# Reading a minibinder's interface with a YezG family antitoxin

The target is an antitoxin YezG family protein.

Target sequence: MKKRITLNMVKNLIKMTEGIAKDREEMDNLVLNEAEGNHTSFENELQTLYRKLTQKISDMIPVEWGSFYFNGEVKDGEGGVYFFYKVVGEENEYQYSHLIPRTYQVEKKAYNHSLHELFHLTVQLQNVFMENQQEPWYSVTMIVNDETKLKVHFSYVNWNDSLFGPSARIKYFEYKYLSRELADEKDKEQMMKMKRYEEDFNSNNQ

Starting binder sequence: LKALLNAPSRGHIRYLLSALRRLAEYVERNGEDNGSPEAIAEFERVARLVYRANERQKRARAAVLAQ

No experiment stands behind these structures or binding outcomes; all are computed predictions.

## The first helix and the start of the second

The first candidate is N6D, and its predicted grip on the target is tighter than before. In the binder's first helix, Asn6 only grazes the target's Thr148, whereas Asp6 hydrogen-bonds to it. A carboxylate is a strong hydrogen-bond acceptor, which plausibly explains the gain. This becomes the running best.

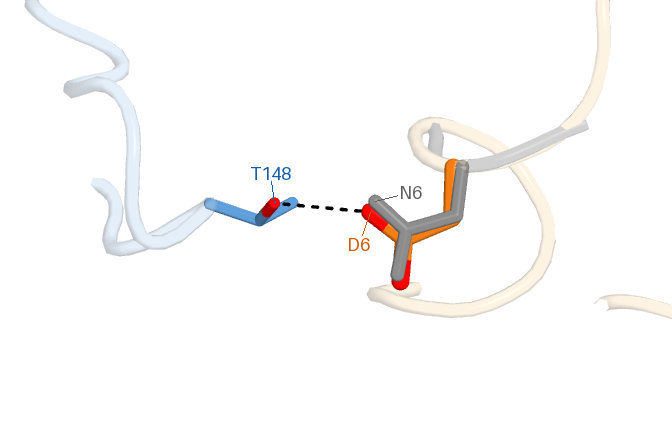
N6D beside target Thr148, with the old side chain in gray, the new one in orange and the target in blue. Only one of the repeated predictions is pictured each time, with dashes for its possible hydrogen bonds; a bond that most other predictions lack is treated as absent in the text.

The R10M variant should bind the target about as well as the running best. At the start of the binder's second helix, Arg10 forms salt bridges with target Asp28 and Asp59. Methionine gives these up, keeps the backbone hydrogen bond to Asp59 and leans against target Arg24. The losses and gains appear to cancel in this setting, and the change is not kept.

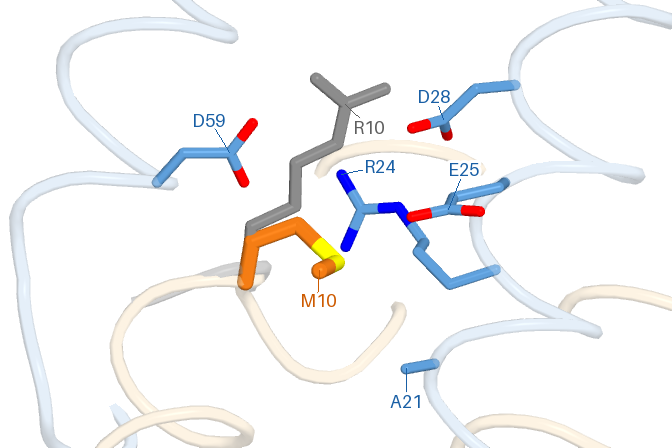
R10M among target Arg24, Asp28 and Asp59.

With H12Y in place, predicted binding falls. The binder's His12 lies against the target loop from Pro62 to Glu64 and hydrogen-bonds to the backbone of Pro62. Tyrosine covers the same residues but loses that bond, probably because its hydroxyl cannot sit where the histidine's ring nitrogen does. His12 stays.

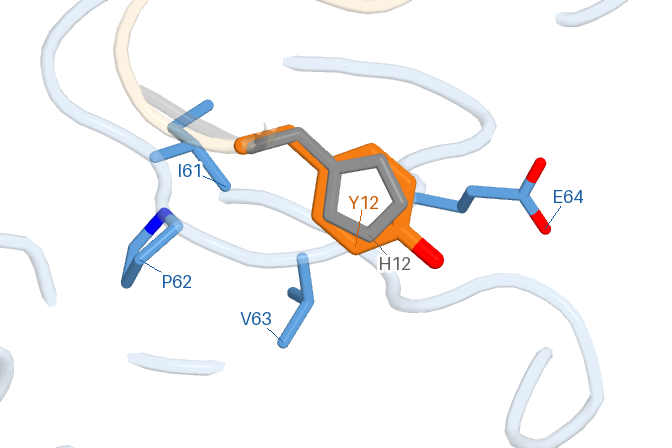
H12Y against target Ile61, Pro62, Val63 and Glu64.

## The third helix

The next candidate pairs I40Y with R52K, and is flagged by the prediction as probably looser than the running best. Both lie in the binder's third helix. Ile40 touches target Lys3, and tyrosine spreads onto Arg4 and Ile5 too, while Lys52 preserves the arginine's salt bridge to target Glu64. These local contacts do not explain the decline, though binder Asp6 does lose its hydrogen bond. Neither change can be blamed alone, and both are dropped.

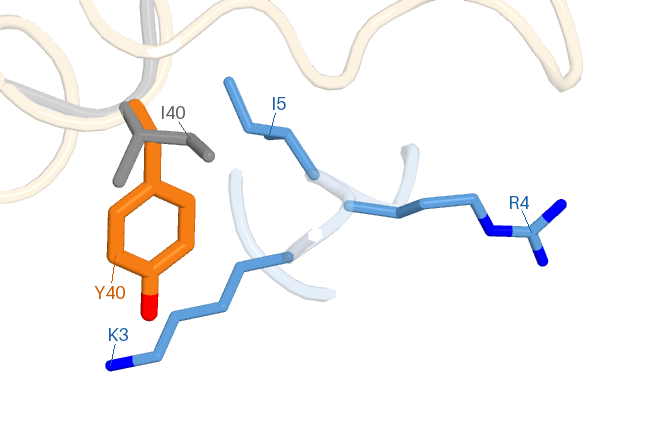
I40Y beside target Lys3, Arg4 and Ile5.

For binding to the target, N54K is predicted to be neutral. The binder's Asn54 rests against target Met16 and Ile20, and lysine does the same. These nonpolar neighbours offer the added charge no partner, so there is presumably little to gain. The running best is unchanged.

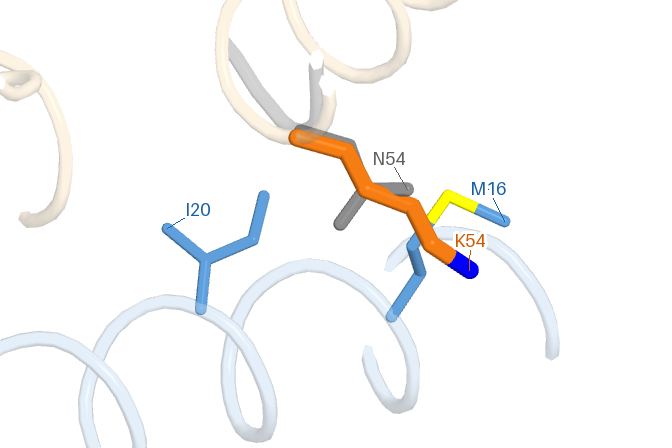
N54K next to target Met16 and Ile20.

Relative to the running best, R56P is expected to bind far worse. The binder's Arg56 lies along target Glu64 and forms a salt bridge with it, while proline makes no lasting contact. Proline also lacks the amide hydrogen that a helix needs, so it may distort the third helix; contacts lost as far away as binder Lys2 and Asp6 would fit a wider disturbance. Arg56 is retained.

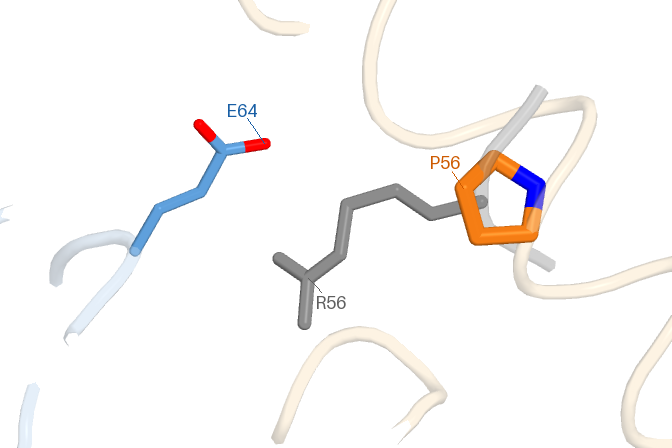
R56P opposite target Glu64.

## Around the target's Arg24 and Asp28

The variant carrying A7R and N54D has a tighter modelled grip than the running best. In the loop after the binder's first helix, Ala7 simply touches target Arg24. Arginine hydrogen-bonds to that residue's backbone, lies against target Met27 and forms a salt bridge with Asp28, at the price of bringing its charge close to that of Arg24. In the third helix, Asp54 keeps the contacts with target Met16 and Ile20, and nearby binder Gln57 gains a hydrogen bond to target Asp23. Arg7 has the more conspicuous new contacts, but no candidate separates the two changes. Both are carried forward.

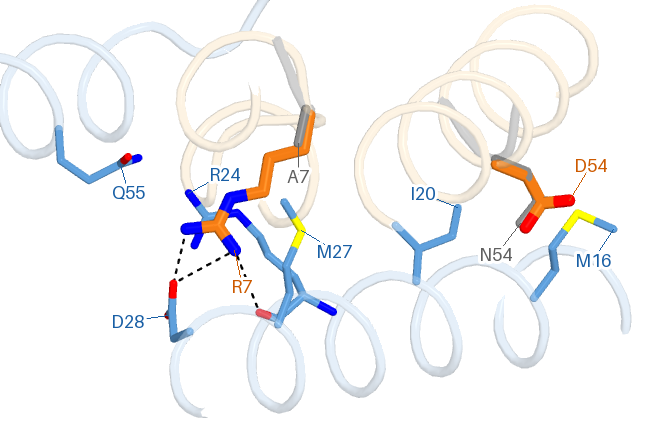
A7R and N54D with target Met16, Ile20, Arg24, Met27 and Asp28.

R10M now returns on this new background, and the variant is predicted to bind more tightly than the running best. Methionine again surrenders the salt bridges to target Asp28 and Asp59 while holding the backbone bond to Asp59. This time, however, binder Arg7 also pairs with Asp28, and Arg10 sits close to the positive charge of target Arg24. The likely reading is that a neutral chain relieves a crowd of arginines while still covering Arg24. Met10 is kept, and it shows how a change's value can depend on its neighbours.

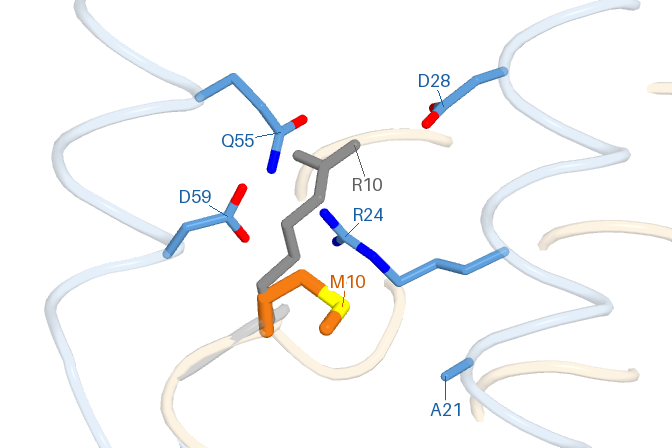
R10M with target Ala21, Arg24, Asp28, Gln55 and Asp59.

## The target's N-terminal stretch and the rim of the interface

With G35T in place, computed binding stays about level. In the loop between the binder's second and third helices, Gly35 only brushes target Lys3. Threonine reaches target Ile5, but neighbouring binder Asn34 loses its hold on that same residue, hydrogen bond included. This looks like an even exchange, and it is not adopted.

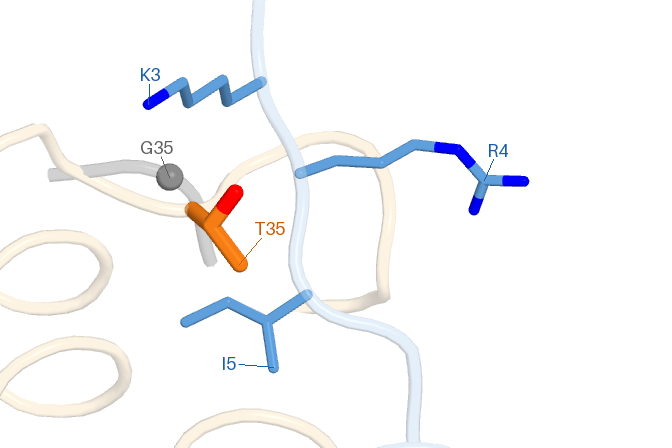
G35T near target Lys3, Arg4 and Ile5.

N34D together with A63R is flagged as probably indistinguishable from the running best in predicted binding. The binder's Asn34 hydrogen-bonds to the backbone of target Ile5; aspartate, which has no side-chain donor, loses that bond and only skims target Lys2. In the third helix, neither Ala63 nor Arg63 holds any contact with the target. The loop's hydrogen bond seems dispensable, and neither change is kept.

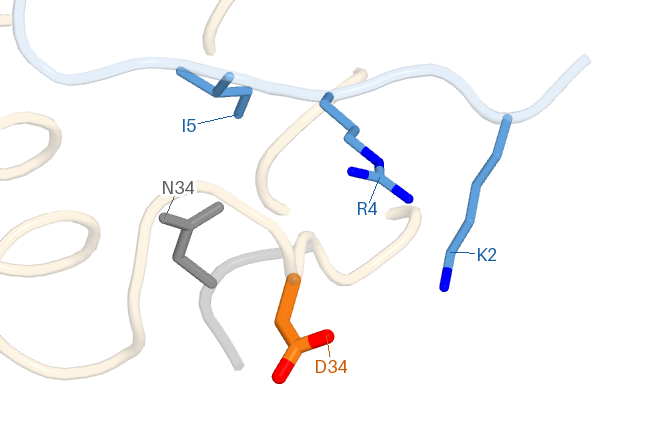
N34D near target Lys2, Arg4 and Ile5.

The combination of L4V and V27F is neutral for modelled binding. In the binder's first helix, Val4 keeps the leucine's contact with target Val31 and adds Arg51 and Gln55. In the second, Phe27 stays on target Ile5 but trades Leu7 for Val10. Meanwhile binder Asp6 and Asn34 lose their hydrogen bonds, perhaps offsetting any gain. The pair is set aside.

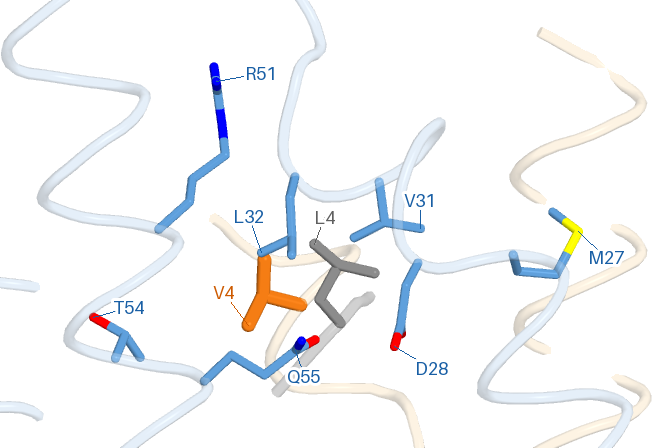
L4V among target residues including Val31, Arg51 and Gln55.

Relative to the running best, A24G with A47G is expected to bind about the same. Binder position 24, in the second helix, is at the edge of contact with target Leu7 and Val10 either way. In the third, removing the methyl group of Ala47 largely gives up target Leu13. Glycine usually destabilizes a helix and some packing is lost, so the contacts do not explain the tolerance. Both alanines remain.

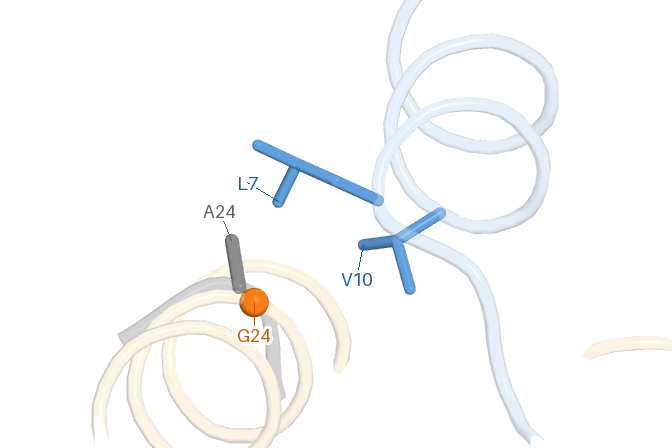
A24G facing target Leu7 and Val10.

The R61N variant's predicted grip is neither appreciably tighter nor looser than before. Late in the binder's third helix, Arg61 forms salt bridges with target Asp23 and Glu26. Asparagine replaces them with a hydrogen bond to the Asp23 backbone, while binder Val64 and Leu65 settle against target Leu30. That packing may compensate, or the salt bridges may be worth little in water. Arg61 stays.

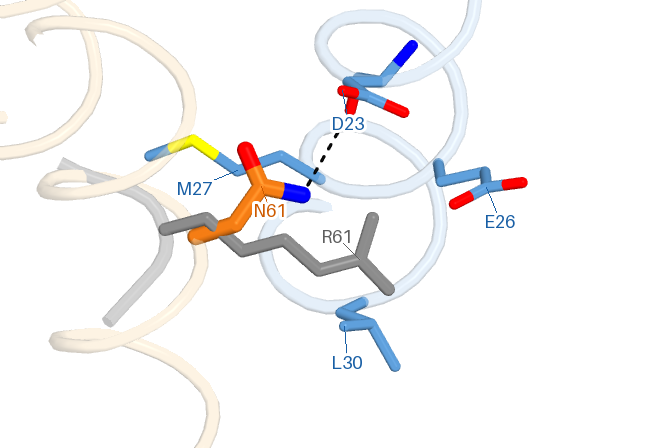
R61N with target Asp23, Glu26, Met27 and Leu30.

## Along the second helix

A variant with both H12Y and Y15R should, by the prediction, bind far less tightly than the running best. Binder Tyr12 again lacks the hydrogen bond to target Pro62. One turn along, the ring of Tyr15 rests on target Pro62 and Tyr104; arginine keeps Tyr104 and bonds to its backbone, but leaves Pro62. Both changes therefore take something from the same proline, and the binder's first helix rearranges its contacts too. H12Y alone costs less on an earlier background, which suggests, without proving, that Y15R adds harm. Neither is kept.

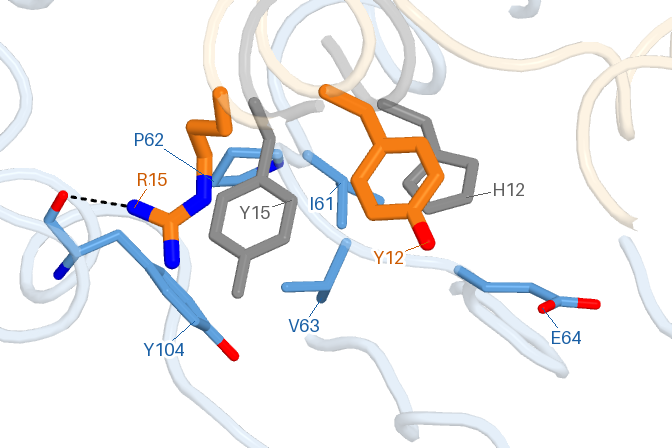
H12Y and Y15R with target Ile61 through Glu64 and Tyr104.

With M10H in place, predicted binding falls. Histidine retains the contact and backbone bond with target Asp59 but leaves target Arg24, and binder Arg14 loses its own bond to the Asp59 backbone. A short, rigid ring probably fits here less well than the long, flexible chain of methionine or arginine. Met10 remains.

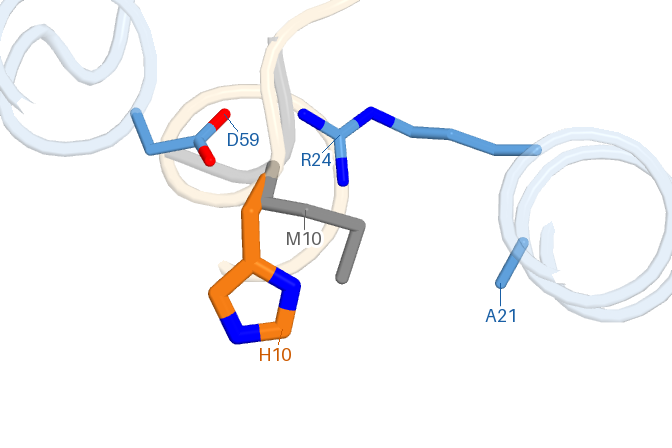
M10H among target Ala21, Arg24 and Asp59.

L17S comes out as probably indistinguishable from the running best in computed binding. The binder's Leu17 lies against target Ile14 and Thr17, while serine hardly reaches Thr17. Binder Val50 picks up that threonine and Met10 gains target Ala21, which may make up for the missing hydrophobic bulk. The change is not carried forward.

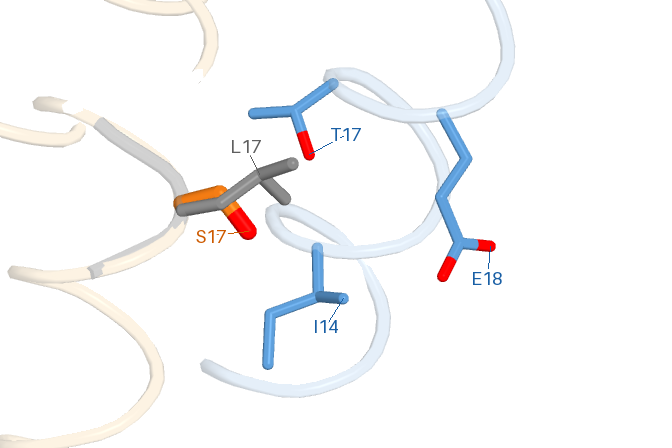
L17S opposite target Ile14, Thr17 and Glu18.

## The binder's N-terminus

For binding to the target, L1A is predicted to be neutral. The binder's Leu1 makes only glancing contact with target Arg51, Thr54 and Leu150, and alanine makes none that persists. A loosely engaged terminal residue presumably has little to lose, and the running best stands.

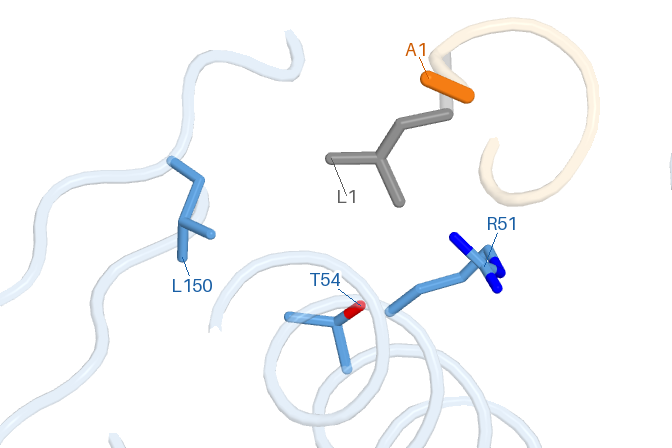
L1A near target Arg51, Thr54 and Leu150.

Relative to the running best, L5W is expected to bind worse. Leu5, in the binder's first helix, nestles among target Thr54, Gln55, Trp65, Val144 and Thr148. Tryptophan keeps only Val144 and Thr148, and binder Lys2 and Asp6 lose their interactions with Thr148. The indole appears too large for this recess and may push the helix out of position. Leu5 is retained.

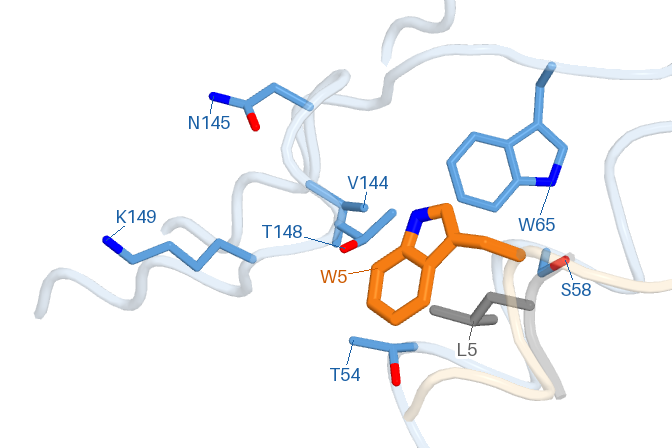
L5W among target residues including Thr54, Trp65, Val144 and Thr148.

## The interface as a whole

The best design overall carries N6D, A7R, R10M and N54D. It is predicted to bind far better than the starting design, and its interface is modelled with confidence.

Final binder sequence: LKALLDRPSMGHIRYLLSALRRLAEYVERNGEDNGSPEAIAEFERVARLVYRADERQKRARAAVLAQ

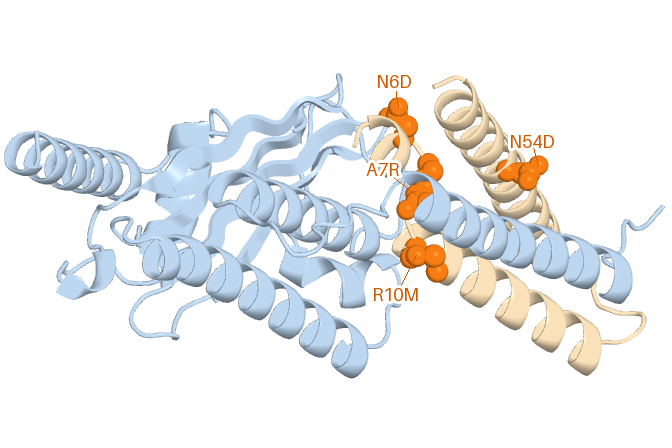
The whole final complex, with the target in pale blue, the binder in pale orange and the side chains that differ from the start as orange spheres.

The predictions favor a close fit from binder positions 5 to 15. That means a leucine-sized side chain at 5 for the recess by target Trp65, an acceptor such as aspartate at 6 for target Thr148, and histidine at 12 for the backbone of target Pro62, probably with an aromatic ring at 15 on the same proline. They also favor arginine at 7 reaching target Asp28, tested only alongside aspartate at 54. With that pair present, position 10 does best with a flexible, uncharged chain against target Arg24.

The third helix is best left unbroken, with Arg56 facing target Glu64. Binder Leu20, Phe43, Val50 and Tyr51 cover the hydrophobic surface around target Val10, Leu13 and Met16, although no candidate tests them. Binder positions 1, 17, 35 and 61 tolerate the single changes tried, with no predicted gain.

The predictions disfavor proline at 56, tryptophan at 5, histidine at 10, tyrosine at 12, and the pairing of I40Y with R52K. Where the binder already fits closely, they favor keeping its hydrogen bonds to the target's backbone over adding a bulkier ring.